# Fitting a helical minibinder to a cellobiose-specific IIA protein

The site on the cellobiose-specific IIA component of the Bacillota phosphotransferase system (PTS) poses a problem of mixed chemistry. Its helices display aliphatic and aromatic side chains alongside charged and polar ones, so a binder must cover nonpolar surface while leaving the polar groups with partners or water. Here a 91-residue minibinder is varied against that site, with each round of replacements made on the best design so far. All structures and effects on binding are a prediction model's presumably reasonable guesses, and none is measured.

Target sequence: MGENTEQDLMEIIMNIIINAGNAKSDAMNAIRAAKNFDFELAEKNLKLAQDSELLAHNAQTQLLAKESDGQKIELNLLIVHSQDHLMNCITFNELARELIDLYKTMENKKD

Starting binder sequence: MDLADQLSPEEADALRELFRDLREAVVAATRGALRDLDERIESASPEEREEYRALRELQRASGIEAIRDLQTLQSIVLGDPEEDDYEAALA

Here is the predicted structure of the unmutated complex.
Amino acid sequence: MGENTEQDLMEIIMNIIINAGNAKSDAMNAIRAAKNFDFELAEKNLKLAQDSELLAHNAQTQLLAKESDGQKIELNLLIVHSQDHLMNCITFNELARELIDLYKTMENKKD
Amino acid sequence: MDLADQLSPEEADALRELFRDLREAVVAATRGALRDLDERIESASPEEREEYRALRELQRASGIEAIRDLQTLQSIVLGDPEEDDYEAALA
């Protein structure tokens, strides 16, 4: 459990947070595109958001595999913090999907 | 296009209530986490206490960010202003 194991764990934690942030950013851009009825761009950005969400989820899986090796108390709290980011982006991406679909419905009512 | 212009008043209000419920859930979850950290700070050694305070601030900032993202989304979708600042609620 040397210093390299703790450094690897921190890298995984940061990957969760960074990819969750990227997912939310892309989901927000997808919603903005849908508001302007640019659904090709909306779907492209939502796909990017979903890809980033998957990367964050895969990093979480790696994190769970390492959790059994014993952790400093600080790292355990960062693990909890990274989970908040992951769950937030999952919820945000699902909401973005529903809002894009709603904007598509509104386009069909425009005339 | 704002959804408020295309939804019935009842539908727009339901969506506003959903956004508010989501923000309140984030506040409640964040306050619980901060309370747990405050208890750890109270019983910690001076060195551990500083580390717990740093983690407390990170957790608080994350909660505020989540709330602001929801407010931004509500503004994008409904045109509602971003009025609330949860810094005091999460102090």

At the outset, the binder's N-terminal loop lies against target Phe37, Leu102, Tyr103 and Met106. Its second helix runs from target Leu77 and His81 to a nonpolar patch formed by Met28, Ile31, Phe92, Leu95 and Leu99. Binder Asp2 and Asp69 form salt bridges with target Lys35 and Lys24, respectively. Every replacement below is in the binder.

## The N-terminal loop and the nonpolar patch

Round 1 combines Gln6Leu, Leu7Met and Leu73Ala, and predicted affinity increases greatly. In the loop, Gln6 meets only target Met106, whereas Leu6 also reaches Phe37 and Tyr103, neighbours well suited to a hydrocarbon side chain. Met7 settles against target Leu102, where Leu7 has no stable partner.

In the second helix, Leu73 spans the target's nonpolar patch, while Ala73 retains only Phe92. Binder Val77 gains target Tyr103, and binder Met1 loses target Met106. Better coverage by the loop and an easier fit for the helix may both contribute, but their shares cannot be separated. All three replacements are carried forward.

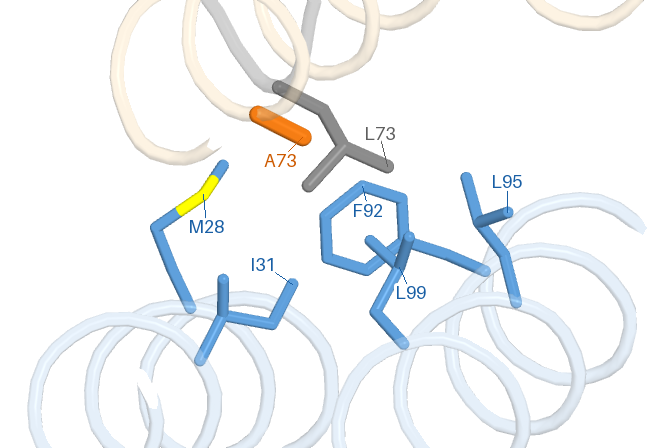
Leu73Ala is shown with the old side chain in gray, the new one in orange, and target Met28, Ile31, Phe92, Leu95 and Leu99 in blue. Each close-up shows one of several predicted models, with close polar atoms joined by dashes; the description keeps to bonds found in a majority of the models.

In round 2, Ile76Leu is predicted to be neutral. Both isomers rest against target Met28 and Arg32 from the second helix and keep a backbone hydrogen bond to Lys35, although leucine gives up packing against that lysine. The position appears to tolerate a shift in branching. Ile76 stays.

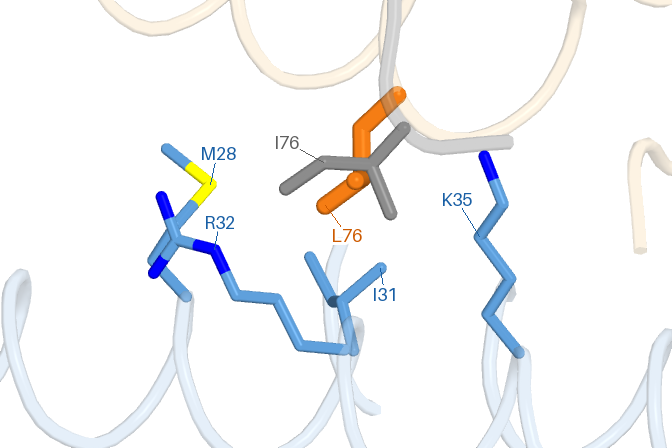
Ile76Leu is shown beside target Met28, Ile31, Arg32 and Lys35.

Round 3 introduces Glu11Gln, Leu15Ile and Ala73Val, giving what is expected to be a much weaker binder. In the first helix, position 11 loses its glancing contact with target Lys109, and position 15 grazes only target Leu102 instead of both Leu99 and Leu102. Val73 keeps target Phe92 and adds Met28 and Ile31.

Elsewhere, binder Met7 and Tyr52 part from target Leu102 and Ile73, and binder Gln59 loses its hydrogen bond to target Asp84. The bulkier, β-branched valine may alter how the helix sits, though either accompanying replacement could be responsible. None is kept.

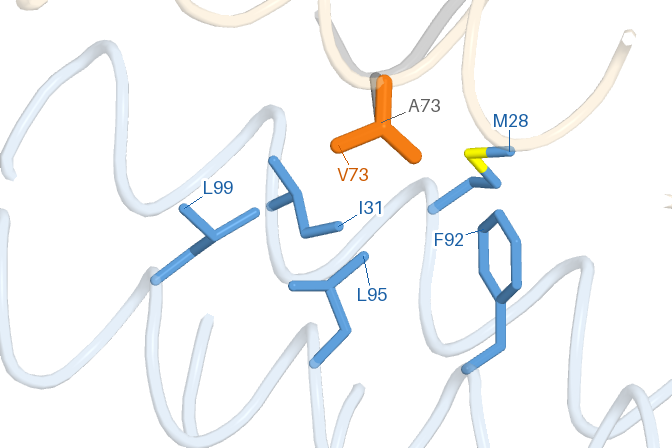
Ala73Val is shown among target Met28, Ile31, Phe92, Leu95 and Leu99.

## Glutamates at the rim

With Glu51Phe, round 4 comes out behind in the prediction. Glu51, in the second helix, lies near the like charge of target Glu74. Phenylalanine removes that pairing and leans on target Asn76 and Leu77, but the pose shifts. Binder Tyr52 loses target Ile73 and Leu77, binder Leu55 trades target Leu77 for Val80, and binder Ala54 and Ser62 pick up target Leu77 and Asp84. The new packing may be worth less than what it displaces, and Glu51 is retained.

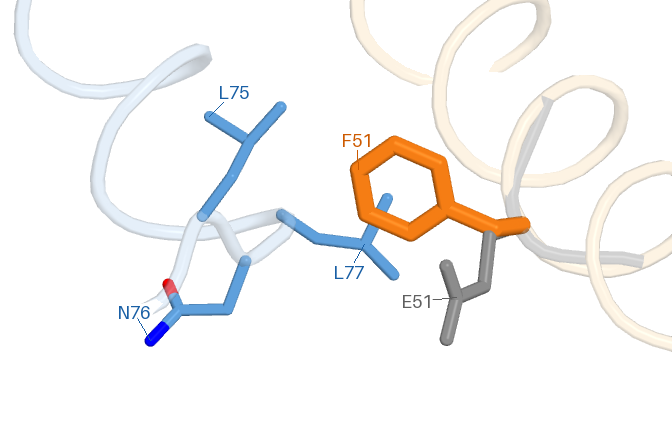
Glu51Phe is shown near target Leu75, Asn76 and Leu77, with the old binder laid onto the new pose.

Glu11Leu, alone in round 5, is predicted to be strongly deleterious. The glutamate only brushes target Lys109, yet with leucine the binder can no longer be placed reliably. So faint a contact does not explain the loss. Glu11 may serve through longer-range electrostatics or by supporting the binder's own structure, and it remains.

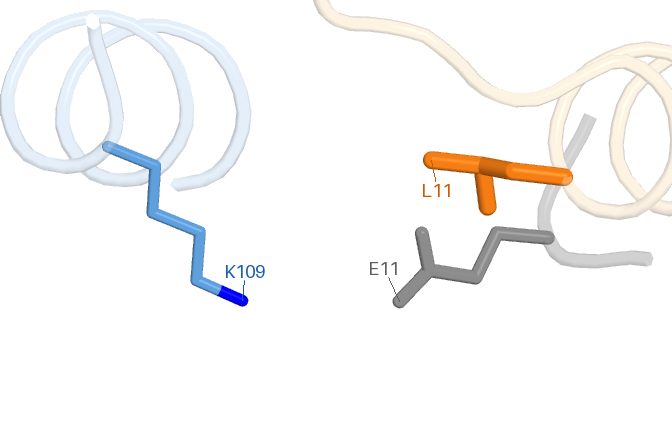
Glu11Leu is shown with target Lys109.

## Along the two helices

Round 6 brings Leu6Met, Leu58Phe and Ala66Val, and predicted affinity decreases sharply. Met6 keeps the same target partners as leucine: Phe37, Tyr103 and Met106. In the second helix, Phe58 adds target Leu78 to the existing contact with His81, and Val66 presses against target Asn88, which alanine scarcely reaches. These contacts offer no clear cause for the decline, although methionine's flexibility and valine's low helix propensity are possible costs. The set is dropped.

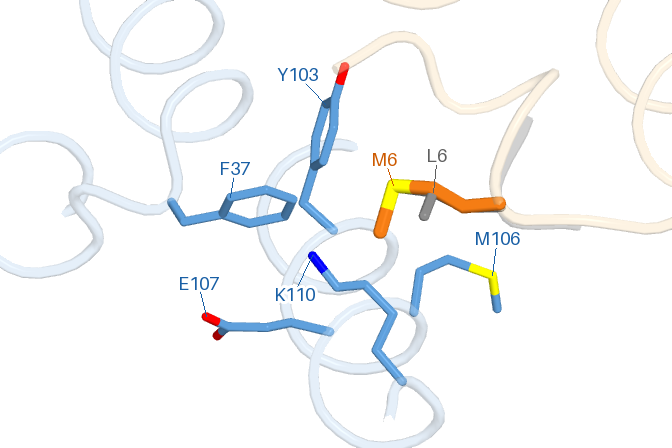
Leu6Met is shown with target Phe37, Tyr103, Met106, Glu107 and Lys110.

The replacements of round 7, Leu15Val, Leu22Val and Asp69Gln, are together expected to reduce affinity. Both valines shorten the reach of the first helix: position 15 loses its light touch on target Leu99, and position 22 exchanges packing against target Leu95 for a marginal contact with Thr91. Gln69 still lies against target Lys24 but lacks aspartate's salt bridge to it and its contact with Phe92.

Binder Glu65 also loses its bridge to that lysine, and binder Met1 leaves target Phe37, while binder Ala73 gains target Met28. Lost charge pairing and thinner nonpolar cover are both plausible causes. The best design so far is unchanged.

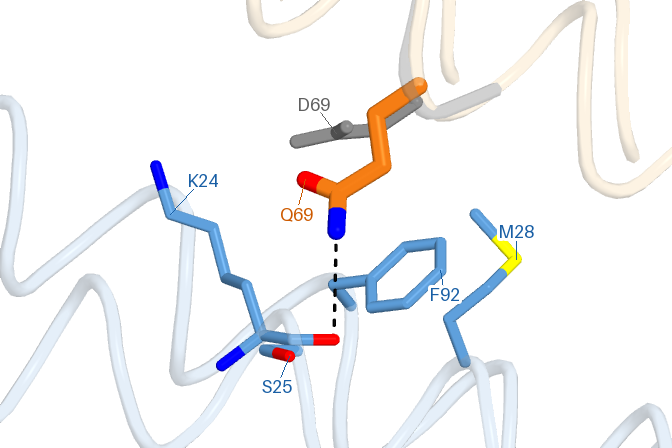
Asp69Gln is shown beside target Lys24, Ser25, Met28 and Phe92.

Round 8 tries Leu3Phe, Leu58Asn and Val77Ala and comes out far behind in the prediction. Beforehand, Leu3 sits against target Leu102 and Tyr103, Leu58 against target His81, and Val77 against target Tyr103. The variant has no dependable modelled arrangement, so its contacts cannot be read. Crowding in the loop or loss of nonpolar surface on the helix could be at fault, and all three replacements are discarded.

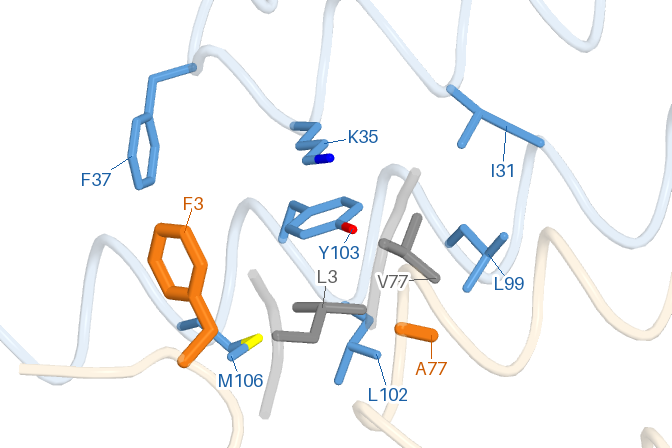
Leu3Phe and Val77Ala are shown with target residues including Phe37, Leu99, Leu102 and Tyr103.

## The ends of the interface

In round 9, Glu51His is predicted to be deleterious. Histidine removes the like-charge pairing with target Glu74 but makes only slight contact with that residue. Since phenylalanine also fares worse here, the apparent repulsion may cost little, or glutamate may benefit the binder's helix in a way the interface does not reveal. Glu51 stays again.

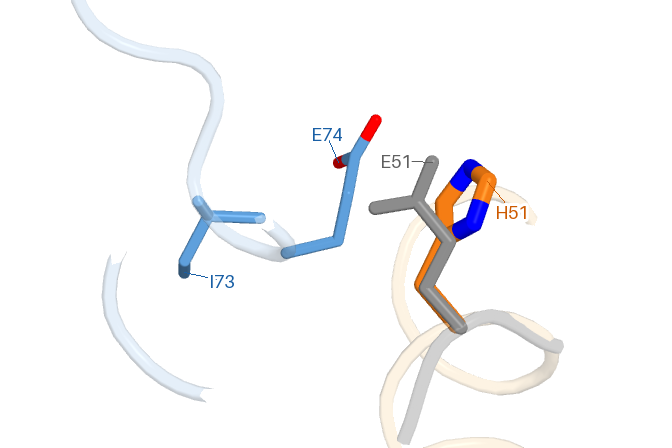
Glu51His is shown near target Ile73 and Glu74.

Round 10 makes the single replacement Met1Pro, which is expected to enhance affinity. Proline preserves the packing against target Phe37 and the backbone hydrogen bond to Tyr103, while giving up methionine's main-chain hydrogen bond with the backbone of target Lys35. Its compact ring may cover the aromatic side chain with less loss of freedom than a flexible methionine. Pro1 joins the best design so far.

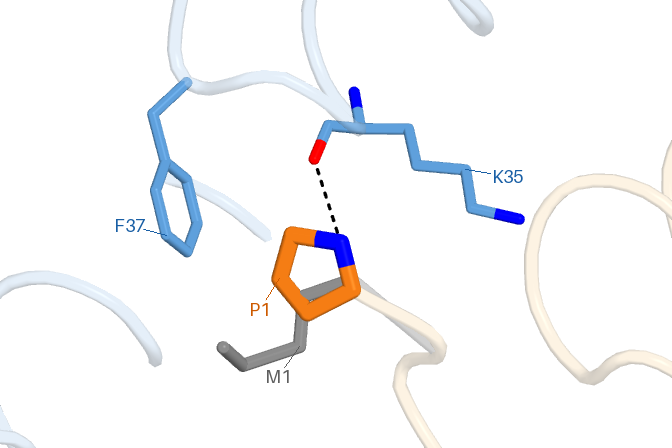
Met1Pro is shown beside target Lys35 and Phe37.

## The helix face over the nonpolar patch

Predicted affinity decreases steeply in round 11, which combines Glu11Lys, Arg40Ser and Val77Ile. Lys11 puts a positive charge near target Lys109, and Ser40, in the first helix, loses arginine's faint contact with target Ile73. Ile77 meets target Leu99 and Tyr103 just as valine does.

Binder Met7 and Leu22 also separate from target Leu102 and Leu95, and binder Gln59 loses its hydrogen bond to target His81. The charge reversal is a reasonable suspect, since every variant lacking Glu11 fares poorly, but it is not isolated here. Nothing is carried forward.

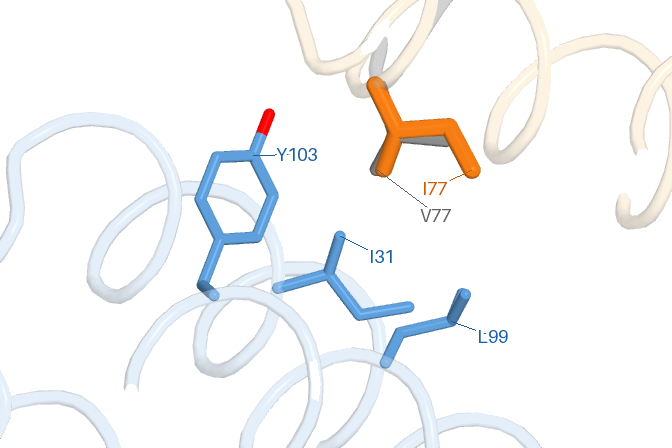
Val77Ile is shown with target Ile31, Leu99 and Tyr103.

The design of round 12, with Pro1Met, Leu18Ala and Ala73Leu, is expected to be a far weaker binder. Met1 recovers its backbone hydrogen bond with target Lys35, and Leu73 reaches target Ile31 and Leu99 as well as Phe92. Position 18 has no lasting target contact in either form, so any effect there probably acts through the binder's fold.

Binder Met7 and Phe19 lose target Leu102 and Leu99, binder Leu55 and Ser62 gain target Val80 and Asp84, and binder Glu51 moves away from target Glu74. As in round 3, a larger residue at position 73 accompanies the loss of packing by Met7, which suggests a change in seating. Undoing Pro1 probably adds to the cost, and the set is rejected.

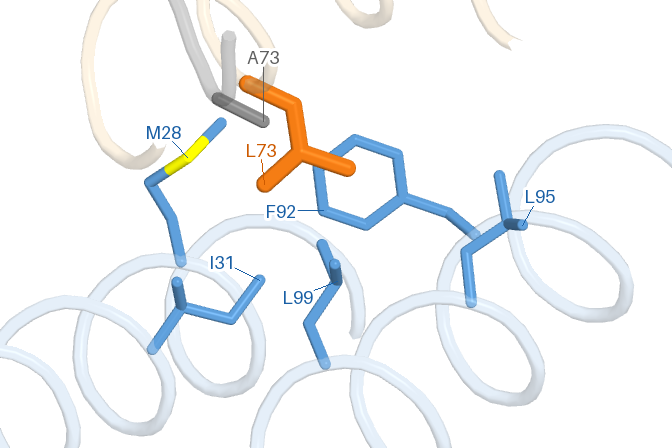
Ala73Leu is shown among target Met28, Ile31, Phe92, Leu95 and Leu99.

## The loop leucines and the helix contacts

Round 13 combines Leu3Phe, Leu58Trp and Gln59Arg and is predicted to be highly deleterious. In the best design so far, Leu3 lies against target Leu102 and Tyr103, Leu58 skims target Leu78 and His81, and Gln59 hydrogen-bonds to target His81 and Asp84. With all three enlarged, no trustworthy complex emerges. Excess bulk is a possible cause, and Leu3Phe is shared with the similarly unresolved round 8, though never tested alone. The earlier residues remain.

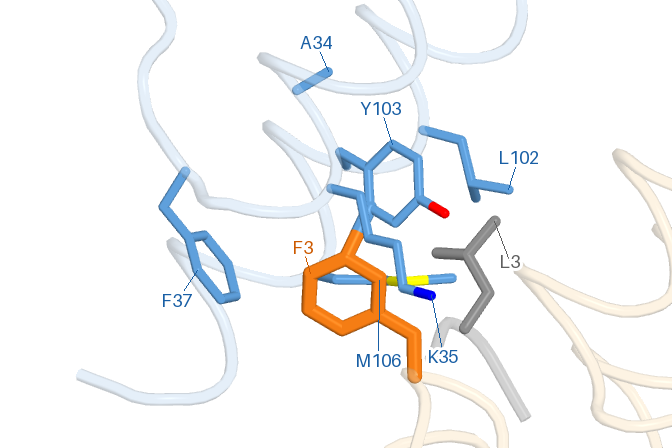
Leu3Phe is shown with target Ala34, Lys35, Phe37, Leu102, Tyr103 and Met106.

Leu3Gln, Glu48Tyr and Leu70Ile, in round 14, are expected to reduce affinity greatly. Gln3 leaves target Leu102 and Tyr103 and only grazes Lys35 and Phe37. In the second helix, Tyr48 makes firmer contact with target Ile73 than glutamate does, while position 70 keeps a light touch on target Phe92 and loses Leu95.

Binder Pro1 loses its hold on target Phe37 and Tyr103, and binder Asp2 its salt bridge with target Lys35. A new bridge from binder Glu11 to target Lys109 and closer packing of binder Leu15 against target Leu102 do not compensate. The pattern suggests that a polar residue at position 3 unseats the start of the loop. These replacements are set aside.

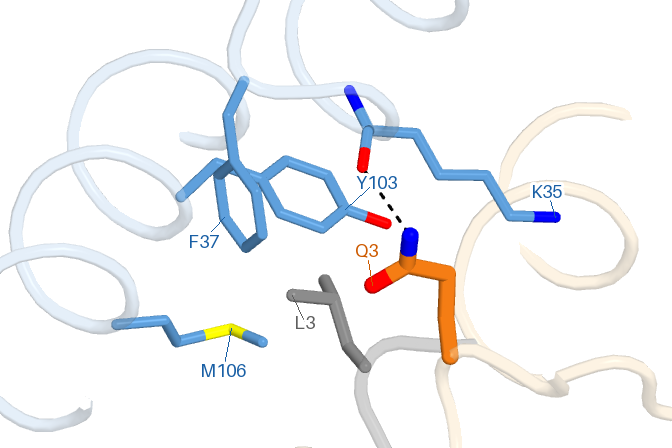
Leu3Gln is shown near target Lys35, Phe37, Tyr103 and Met106, with the old binder superimposed on the new pose.

Round 15, with Leu6Gln, Leu15Gly and Phe19Gln, comes out far behind in the prediction. It removes the side chain of Leu6 from target Phe37, Tyr103 and Met106, that of Phe19 from target Leu99, and that of Leu15 from the fringe of target Leu99 and Leu102. The binder's position becomes too uncertain to assign new contacts. Lost nonpolar surface is a likely cause, and glycine may also loosen the first helix. None of the three is adopted.

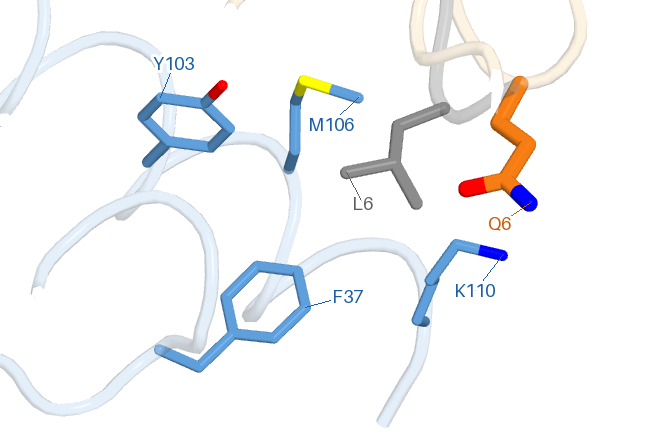
Leu6Gln is shown beside target Phe37, Tyr103, Met106 and Lys110.

## Around target Lys35

In round 16, Pro1Gly, Leu55Met and Ile76Met bring a large decrease in predicted affinity. Gly1 makes backbone hydrogen bonds to target Lys35 and Tyr103 but has no side chain to take proline's place on Phe37. Met55 keeps leucine's contact with target Leu77, and Met76 adds target Ile31 to isoleucine's partners. Binder Glu11 gains a salt bridge with target Lys109, while binder Gln59 loses its hydrogen bond to target His81. Reduced cover of the aromatic ring and greater flexibility at all three positions may outweigh the gains, and the variant is dropped.

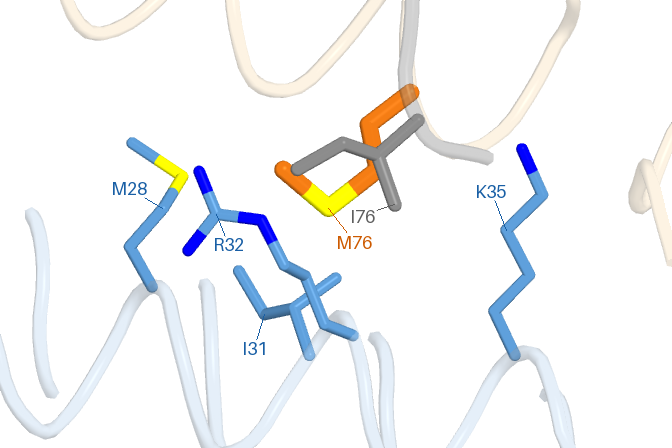
Ile76Met is shown with target Met28, Ile31, Arg32 and Lys35.

Round 17 repeats Ile76Leu, now alongside Pro1, and predicted affinity is essentially unchanged. Leucine trades target Met28 for packing against Ile31 and Lys35, keeping Arg32 and the backbone hydrogen bond to Lys35. Binder Leu15 and Phe19 gain packing against target Leu99 and Leu95 without evident benefit. The isomers again seem interchangeable, and Ile76 is kept.

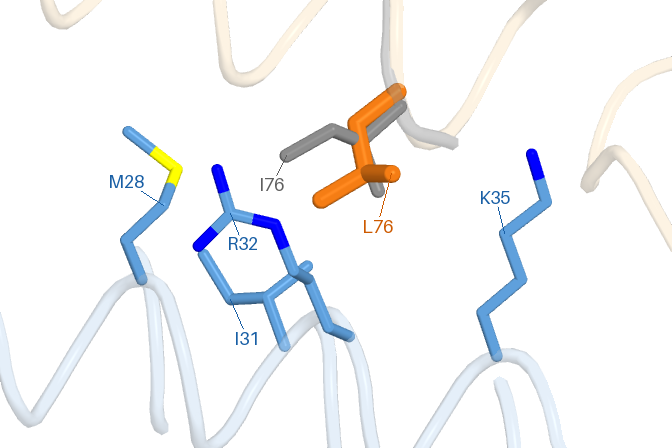
Ile76Leu is shown against target Met28, Ile31, Arg32 and Lys35.

## The interface as a whole

The best design overall is that of round 10, carrying Met1Pro, Gln6Leu, Leu7Met and Leu73Ala. It is expected to be a much stronger binder than the starting design, and its interface is modelled with confidence.

Final binder sequence: PDLADLMSPEEADALRELFRDLREAVVAATRGALRDLDERIESASPEEREEYRALRELQRASGIEAIRDLQTAQSIVLGDPEEDDYEAALA

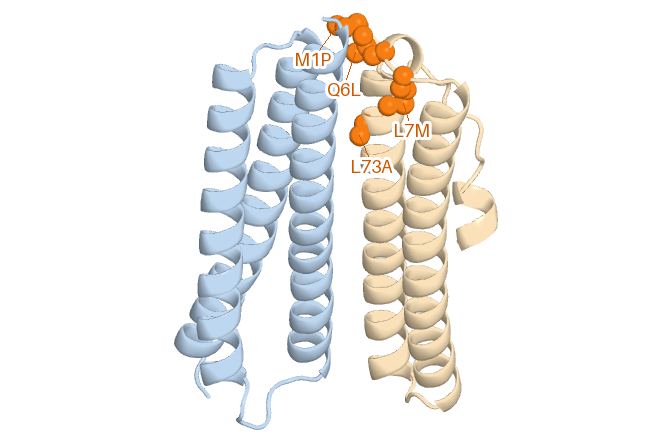
The final complex is shown with the target in pale blue, the binder in pale orange, and the side chains that differ from the start as orange spheres.

The predictions favor a nonpolar N-terminal loop, with Pro1, Leu3, Leu6 and Met7 covering target Phe37, Leu102, Tyr103 and Met106. Over the nonpolar patch they favor a small Ala73 against target Phe92, with binder Phe19, Leu22 and Val77 covering target Leu95 and Leu99, and either isoleucine or leucine at binder position 76. Only proline's benefit is isolated, while those of Leu6, Met7 and Ala73 are supported as a group.

Around this core, the favored design pairs binder Asp2 with target Lys35, and binder Glu65 and Asp69 with target Lys24. The amide of binder Gln59 hydrogen-bonds to target His81 and Asp84, and binder Tyr52 and Leu55 cover target Leu77.

Single replacements argue against leucine in place of binder Glu11 and against phenylalanine or histidine in place of binder Glu51, however dispensable those glutamates look. With less certainty, the combined replacements argue against aromatic or polar residues at binder position 3, glycine at 1, added bulk at 73, loss of charge at 69, and trimming the nonpolar side chains of the first helix. Added contacts often accompany lower predicted affinity here, so the predictions favor side chains that fit while leaving the rest of the interface in place.